# Side-chain changes in an antibody Fv designed against a DUF1488 family protein

The target was a DUF1488 family protein from Hyphomicrobiales: MSEVIDDATSAAGYKFDLFDAETKEIVKVFATRDALQKAVAIGDTERSFDLVLIEAANAKFGRGELEEDGLILIKPGDLPD

The starting Fv, numbered sequentially along each chain, was: VH: EVQLVESGGGLVQPGGSLRLSCAASGFNVRRTQIHWVRQAPGKGLEWVASIFAEINLISYADSVKGRFTISADTSKNTAYLQMNSLRAEDTAVYYCARNRKIFGLYWGQGTLVTVSS VL: DIQMTQSPSSLSASVGDRVTITCRASQSIGKALAWYQQKPGKAPKLLIYSATSLESGVPSRFSGSRSGTDFTLTISSLQPEDFATYYCQQAYSSIYTFGQGTKVEIK

The predicted pose of the binder on its target:
């Protein structure tokens, strides 16, 4: 999964969809506000915040760490130090 | 060369308003998180606000919520801090800073705001 | 808010001394911490990012370390140009906070 679509920022955090070209499915992702801030702080001009979130989402998806409704929830602990 | 240049500081009466500017060069303000950090005379550093314009991620310190507004004009590559209902305790040097490296900030040289009768 | 408790608030040391400044975070922040140097009348300058990484152009006598929520800035051999105030800053939450600062005086 490599491209953020239908993103929105709110007081609670950041929601976005990822398209999985292999399965042709939409995977819904939500990053808490602190996780979003951490991703922005990790990112720089060569690596965007969304790549940081995409990598975390793919890692969680590969481990089967989904919420009951199929959502990938990203908390600050899911992002690299 | 990456640069941040603050302007718009000056003397203002309590209850007044002032708009600070942070002109950026060498990088894109839309794609970089910009912060305002202030330092009262003889005091430490206090974070005030941040904006990441690409996704409209905006945060404020409790001390300024409802009185200050951070914004960006990406066509001018400039961030702003609109300061309303100014108080004596807002007297400080105001620094513009950007995210650089993981968890680090680079700073402009600052602009002085004095709130006094 | 995440409180950063910095100590000492000031210290006096001789050229060549080893100087240690500490910050404690009120909660776990991982490596989301930076150290800054500020000389009188000047803007802060980044020394250490991501708790332990030395910024380009900063002398190697500066180092950062972490043990849990305790963070340390060390100057291995104090030089006259190191007279300054030092601040830690957490970058973990959407509301950034600074330690109160440590003023380092020579002699």
């Amino acid at each position: 999964m490599s491209e953020v679509i239908d993103d929105a920022t709110s007081a609670a955090g950041y929601k976005f969809d990822l398209f999985d070209a292999e399965t042709k499915e939409i995977v819904k992702v939500f990053a808490t506000r602190d996780a979003l801030q951490k991703a922005v702080a990790i990112g720089d001009t060569e690596r965007s915040f969304d790549l940081v979130l995409i990598e975390a989402a793919n890692a969680k998806f590969g481990r089967g760490e989904l919420e009951e409704d199929g959502l990938i929830l990203i908390k600050p602990g899911d992002l690299p130090d | 060369e990456v640069q941040l240049v603050e302007s718009g500081g000056g003397l203002v009466q309590p209850g007044g308003s002032l708009r600070l500017s942070c002109a950026a060069s060498g990088f894109n303000v839309r794609r970089t998180q910009i912060h305002w950090v202030r330092q009262a005379p003889g005091k430490g550093l206090e974070w005030v606000a941040s904006i990441f314009a690409e996704i409209n991620l905006i945060s404020y310190a409790d001390s300024v919520k409802g009185r200050f507004t951070i914004s960006a004009d990406t066509s001018k590559n400039t961030a702003y801090l609109q300061m309303n209902s100014l108080r004596a305790e807002d007297t400080a040097v105001y620094y513009c800073a950007r995210n650089r490296k993981i968890f680090g900030l680079y700073w402009g040289q600052g602009t002085l705001v004095t709130v006094s009768s | 808010d995440i409180q950063m408790t910095q100590s000492p608030s000031s210290l006096s040391a001789s050229v060549g001394d080893r100087v240690t400044i500490t910050c404690r975070a009120s909660q776990s922040i991982g490596k989301a911490l930076a150290w800054y140097q500020q000389k009188p009348g000047k803007a802060p300058k980044l020394l250490i990012y991501s708790a332990t990484s030395l910024e380009s152009g900063v002398p190697s006598r500066f180092s950062g370390s972490r043990s849990g929520t305790d963070f340390t800035l060390t100057i291995s051999s104090l030089q006259p140009e190191d007279f300054a105030t030092y601040y830690c800053q957490q970058a973990y939450s959407s509301i950034y906070t600074f330690g109160q600062g440590t003023k380092v005086e020579i002699k």

All structures and effects on binding described here were computed, not measured.

## 1. Heavy R31S and heavy L57I

With heavy R31S and L57I, predicted affinity was far lower than for the starting design, the first incumbent. Heavy R31 in CDR-H1 had no stable target contact, while heavy L57 in CDR-H2 rested against target L36. Isoleucine branches nearer the backbone and may have fitted that helix poorly, but the variant gave no reliable pose to check.

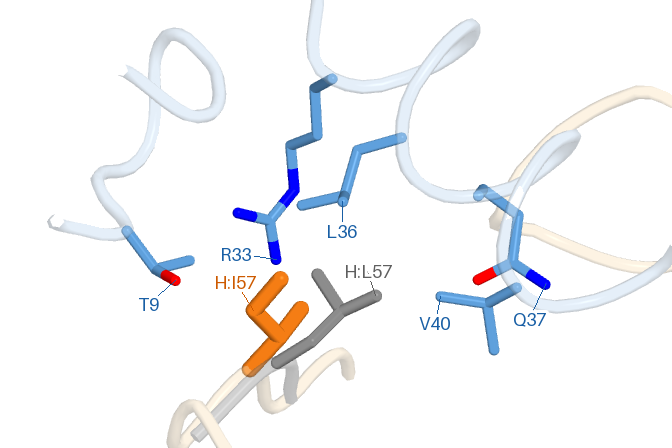
Heavy L57I overlaid on the incumbent's pose, with the old side chain gray, the new one orange, and target T9, R33, L36, Q37 and V40 blue. These views use one predicted model apiece and draw its polar contacts as dashes; the description keeps to bonds found in a majority of the models.

## 2. Heavy I55W and heavy N56Q

Heavy I55W and N56Q, both in CDR-H2, scored far below the incumbent. Heavy I55 had nestled against target Y14, L36 and F49, its backbone hydrogen-bonded to target T9, which heavy N56 only grazed. Tryptophan may have been too bulky for this hydrophobic patch, although the variant's placement was uncertain.

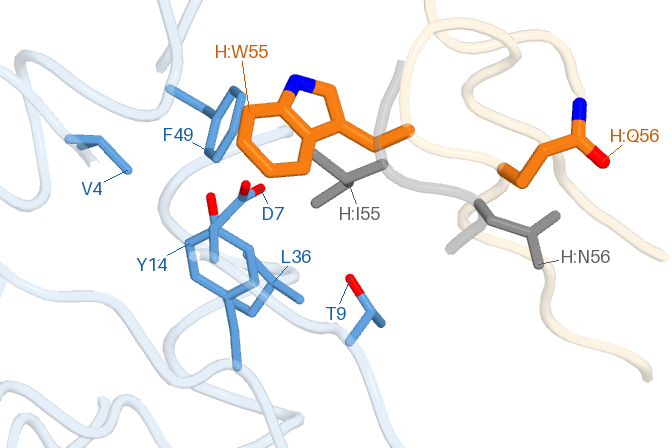
Heavy I55W and N56Q overlaid on the incumbent's pose, near target T9, Y14, L36 and F49.

## 3. Heavy I58L and heavy N99H

Predicted affinity was much lower after heavy I58L and N99H. The backbone of heavy I58 had hydrogen-bonded to target R33, and heavy N99 in CDR-H3 had brushed target V40 and A41. A histidine ring might have crowded that spot, but without a dependable pose the cause stayed open.

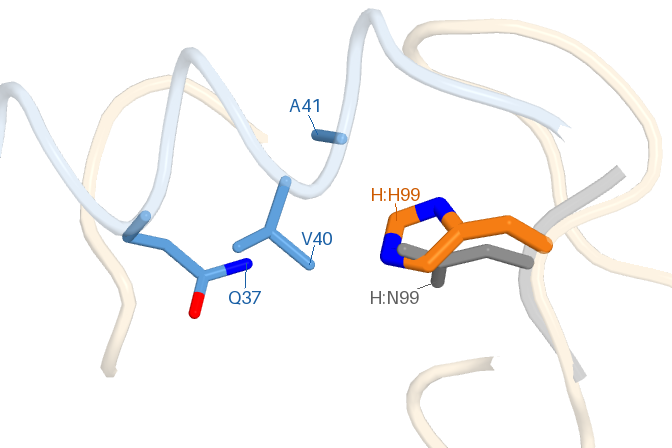
Heavy N99H overlaid on the incumbent's pose, beside target Q37, V40 and A41.

## 4. Heavy I58T and heavy S59G

The variant carrying heavy I58T and S59G scored below the incumbent. Both original CDR-H2 residues had hydrogen-bonded to target R33. Glycine removed the serine hydroxyl and added flexibility, which could have loosened this segment, though the new complex could not be modelled with confidence.

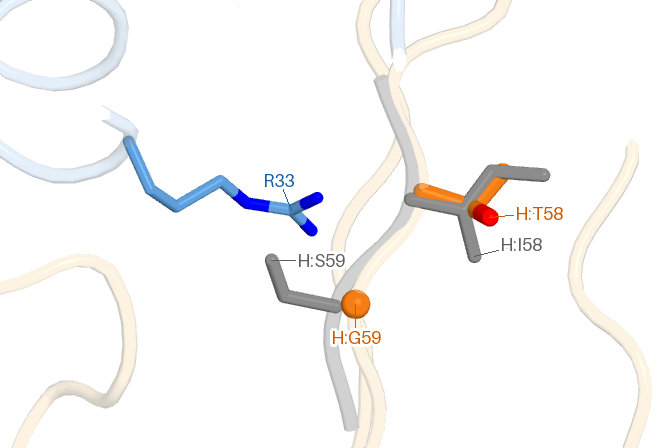
Heavy I58T and S59G beside target R33.

## 5. Heavy I58P and light S93N

Heavy I58P with light S93N gave far lower predicted affinity. Light S93 in CDR-L3 had only skimmed target D34 and Q37, whereas heavy I58 had held target R33 through its backbone. Proline restricts backbone geometry and may have disturbed that bond, but no trustworthy pose emerged.

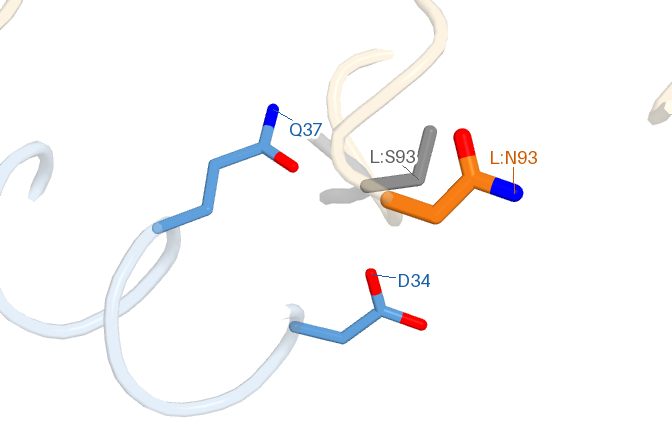
Light S93N near target D34 and Q37.

## 6. Heavy R31F and heavy I55F

Together, heavy R31F and I55F scored below the incumbent. Heavy R31 had no lasting contact to lose, while heavy I55 had sat against target Y14, L36 and F49. As with tryptophan, an aromatic ring may have been the wrong shape there, a tentative reading given the uncertain pose and the accompanying change.

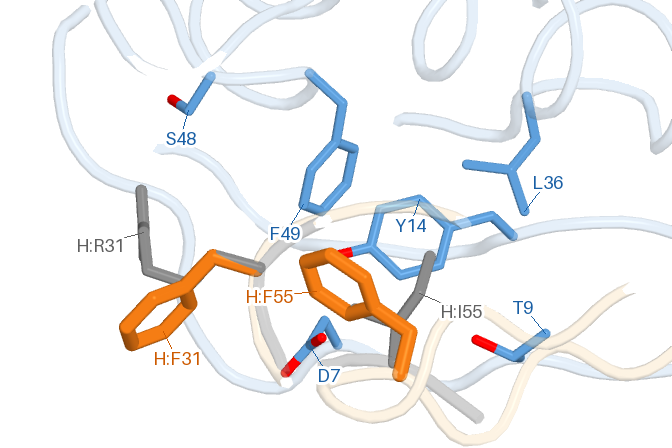
Heavy I55F and R31F overlaid on the incumbent's pose, with target T9, Y14, L36, S48 and F49.

## 7. Heavy Q33N and heavy F52L

Heavy Q33N and F52L left predicted affinity far lower. Heavy Q33 in CDR-H1 had hydrogen-bonded to target Q37 and leaned on target V40, while heavy F52 in CDR-H2 had covered target V40 and F49. Both replacements were smaller and perhaps fell short of those partners, though the variant could not be placed reliably.

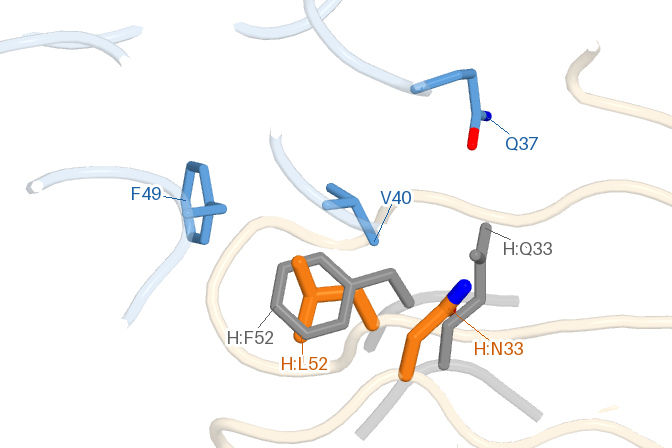
Heavy F52L and Q33N with target Q37, V40 and F49.

## 8. Heavy I102R and light S93T

Heavy I102R with light S93T scored above the starting design and became the incumbent. In CDR-H3, arginine kept isoleucine's contact with target I42 and added a hydrogen bond to the backbone of target D81. Its long aliphatic stem and polar tip suit such a double role.

Light T93 settled against target D34, which serine had hardly reached, and heavy N99 gained a hydrogen bond to the backbone of target V40. Either change could have supplied the improvement.

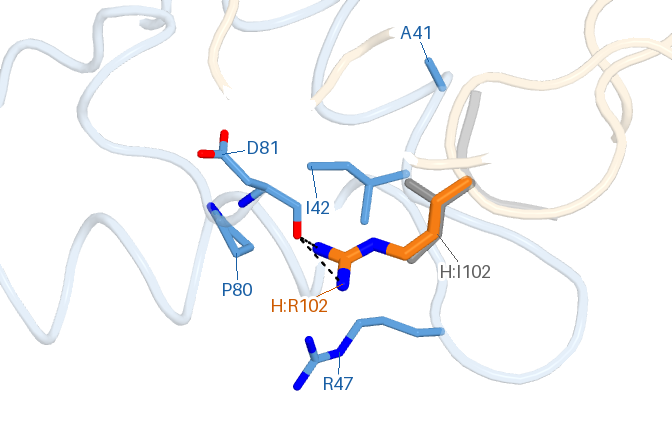
Heavy I102R among target A41, I42, R47, P80 and D81.

## 9. Heavy I58Y and heavy S59G

Predicted affinity with heavy I58Y and S59G was lower than for the new incumbent. Tyrosine preserved the backbone bond to target R33, but glycine lost serine's contact with it, which was only faint in this incumbent. Farther away, heavy R102 left target I42 and gained a backbone bond to target A41. Both variants containing heavy S59G fell short, suggesting a role for the serine, though both also altered heavy I58.

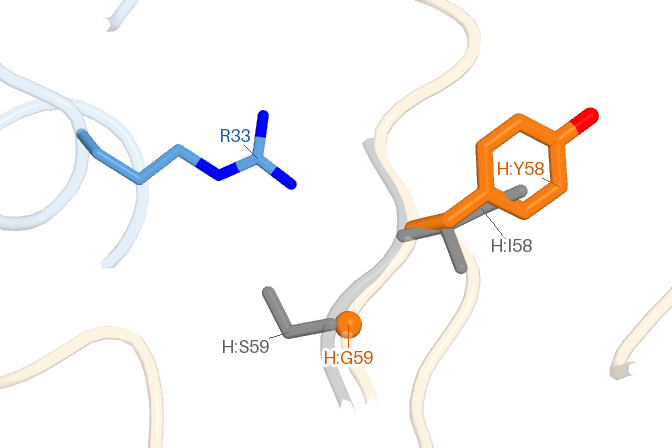
Heavy I58Y and S59G next to target R33.

## 10. Heavy I55L and light T93Y

The pairing of heavy I55L and light T93Y scored below the incumbent. Leucine still met target L36 and F49 but lost target Y14 and the backbone bond to target T9, suggesting that shape mattered here as well as hydrophobicity.

Light Y93 stayed on target D34 and reached target P76, yet light S94 lost its hydrogen bonding to target D34 and light Y96 its packing against target Q37. A new salt bridge between heavy R31 and target D50 evidently did not compensate.

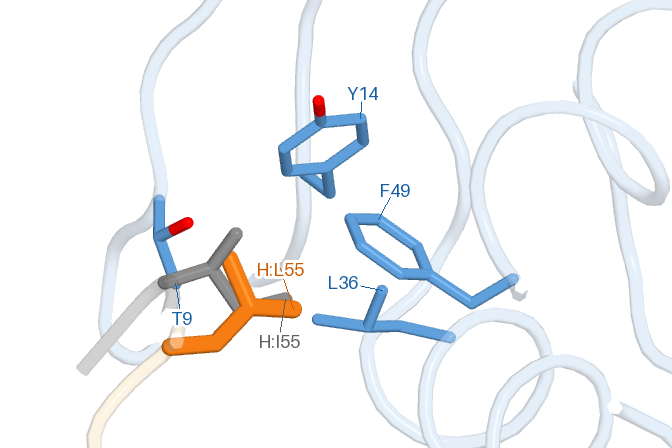
Heavy I55L with target T9, Y14, L36 and F49.

## 11. Heavy L57F and light Y96W

Heavy L57F and light Y96W gave far higher predicted affinity, and both were carried forward. Where leucine had rested only on target L36, phenylalanine spread across target T9, R33, L36 and Q37. A flat ring can lie against the carbon portions of polar side chains as well as hydrophobic ones.

Light W96 in CDR-L3 stayed against target Q37 but gave up tyrosine's hydrogen bond to it. Packing was also lost between heavy F103 and target D81, and between light S94 and target Q37. The broader coverage by heavy F57 was a plausible source of the gain, but neither change was tested alone.

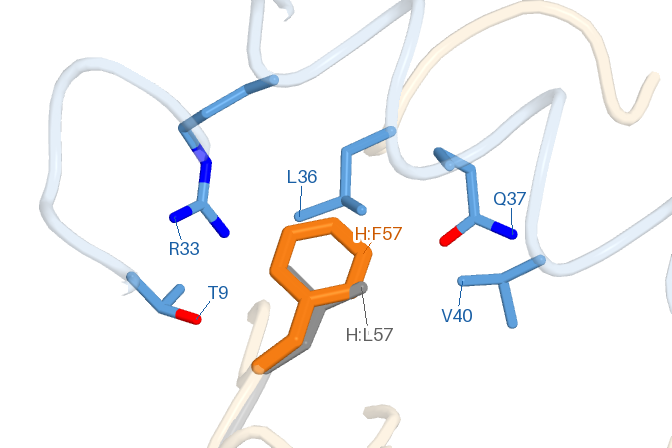
Heavy L57F with target T9, R33, L36, Q37 and V40.

## 12. Heavy F103G and light S50G

Heavy F103G plus light S50G scored far below the updated incumbent. Heavy F103 in CDR-H3 had lain across target K38, A41 and I42, with a backbone bond to that alanine, while light S50 in CDR-L2 had merely grazed target D81. Neither glycine held a contact. Heavy R102 also lost its packing with target I42 and its bond to target D81, and light K31 came off that aspartate, so the ring may have supported this whole region.

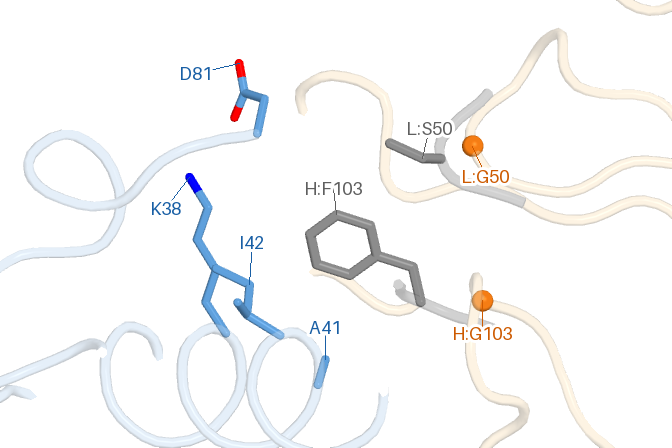
Heavy F103G and light S50G with target K38, A41, I42 and D81.

## 13. Light K31Y and light S50D

After light K31Y and S50D, predicted affinity was lower. In CDR-L1, tyrosine lay against target D81 as lysine had, while light D50 lost serine's marginal contact with it. Removing a positive charge and adding a negative one near the target's acidic C-terminus probably made the electrostatics less favorable.

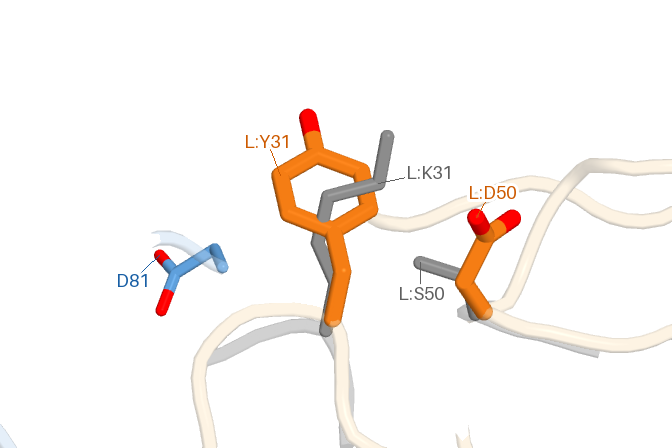
Light K31Y and S50D around target D81.

## 14. Heavy R98T and light S94G

This variant, heavy R98T with light S94G, scored below the incumbent. Neither residue at heavy position 98 engaged the target steadily, and light G94 retained serine's backbone bond to target D34. The contacts did not explain the result, though altered support or flexibility in the CDR3 loops was possible.

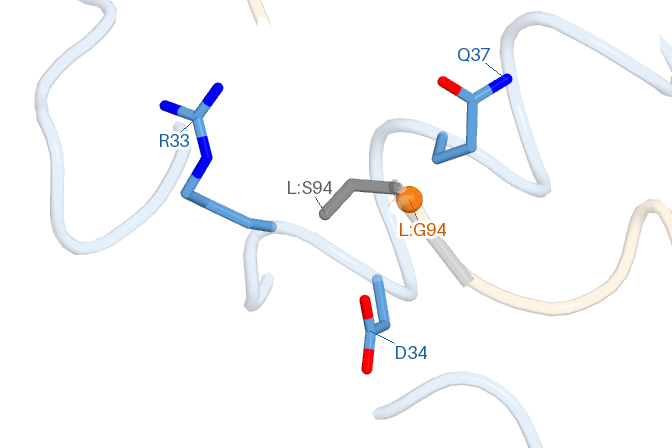
Light S94G near target R33, D34 and Q37.

## 15. Light T93R and light S94N

Light T93R and S94N brought much lower predicted affinity. Light R93 remained against target D34 and added a salt bridge to it, light N94 kept the backbone bond to the same residue, and heavy F103 regained contact with target D81. Nothing in these contacts accounted for the drop. The larger polar side chains may have cost more in desolvation or loop strain than the salt bridge returned.

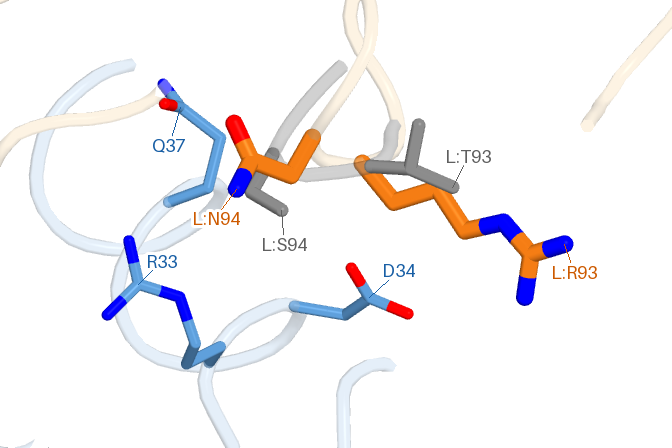
Light S94N and T93R beside target R33, D34 and Q37.

## 16. Heavy S59R and light Y92G

With heavy S59R and light Y92G, the design scored far below the incumbent. Heavy S59 had hydrogen-bonded to target R33, but arginine made only glancing contact, and the backbone bond from heavy I58 disappeared too, consistent with repulsion between like charges. In CDR-L3, glycine removed the ring that had rested on target P76, so either change could have been costly.

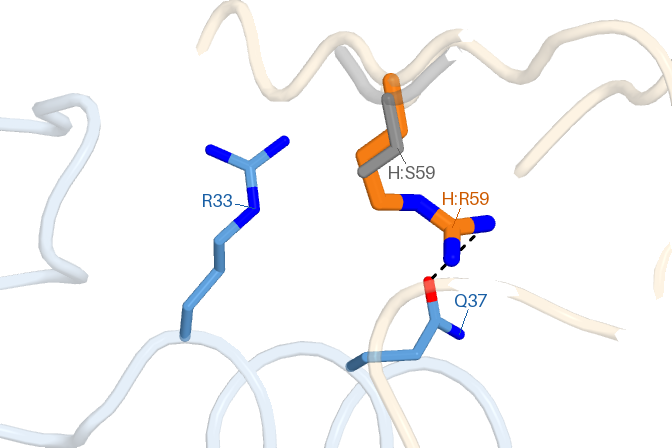
Heavy S59R near target R33 and Q37.

## 17. Heavy N99W and light G30N

Predicted affinity was far lower for heavy N99W with light G30N. Tryptophan traded asparagine's hydrogen bond to the backbone of target V40 for packing against target A41, and heavy F103 lost target K38, perhaps through crowding. In CDR-L1, light N30 pressed against and hydrogen-bonded to target D81, which glycine had scarcely reached, but light K31 lost its own contact there.

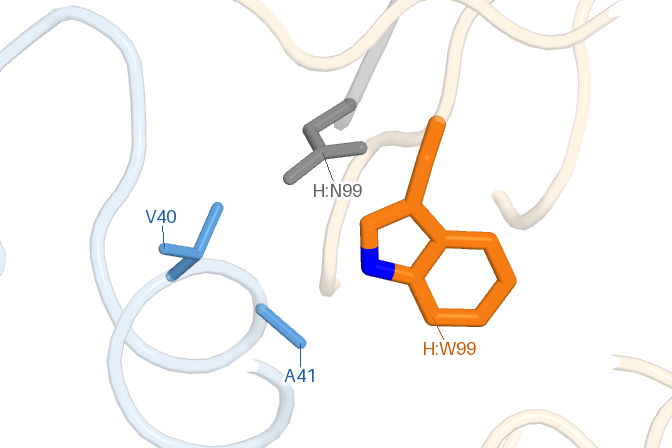
Heavy N99W beside target V40 and A41.

## What the predictions favored

The best design was variant 11, which carried heavy L57F, heavy I102R, light S93T and light Y96W. Its predicted affinity was far higher than that of the starting design, and its interface was modelled with confidence.

Its sequence was: VH: EVQLVESGGGLVQPGGSLRLSCAASGFNVRRTQIHWVRQAPGKGLEWVASIFAEINFISYADSVKGRFTISADTSKNTAYLQMNSLRAEDTAVYYCARNRKRFGLYWGQGTLVTVSS VL: DIQMTQSPSSLSASVGDRVTITCRASQSIGKALAWYQQKPGKAPKLLIYSATSLESGVPSRFSGSRSGTDFTLTISSLQPEDFATYYCQQAYTSIWTFGQGTKVEIK

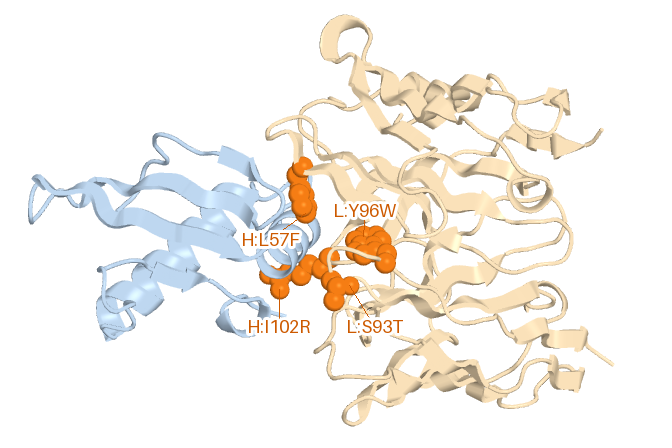
The whole final complex, with the target pale blue, the binder pale orange and the side chains that differ from the start as orange spheres.

Around target Y14, L36, V40 and F49, the predictions favored closely fitted hydrophobic side chains: phenylalanine at heavy 52 and 57, and isoleucine at heavy 55. Aromatic rings also served at heavy 103 against target K38, A41 and I42, at light 96 against target Q37, and at light 92 against target P76.

The favored polar contacts joined heavy Q33 to target Q37, heavy S59 and the heavy I58 backbone to target R33, and heavy N99 to the backbone of target V40. Small hydroxyl-bearing residues at light 93 and 94 suited target D34. Long, positive side chains at heavy 102 and light 31 suited target D81, although heavy R102 also lay near the like-charged target R47.

Because changes came in pairs, these preferences remained inferences. The predictions argued against aromatics or leucine at heavy 55, rings at heavy 99, larger residues at light 93 and 94, and glycine in place of contacting side chains. They also disfavored positive charge beside target R33 and negative charge beside target D81.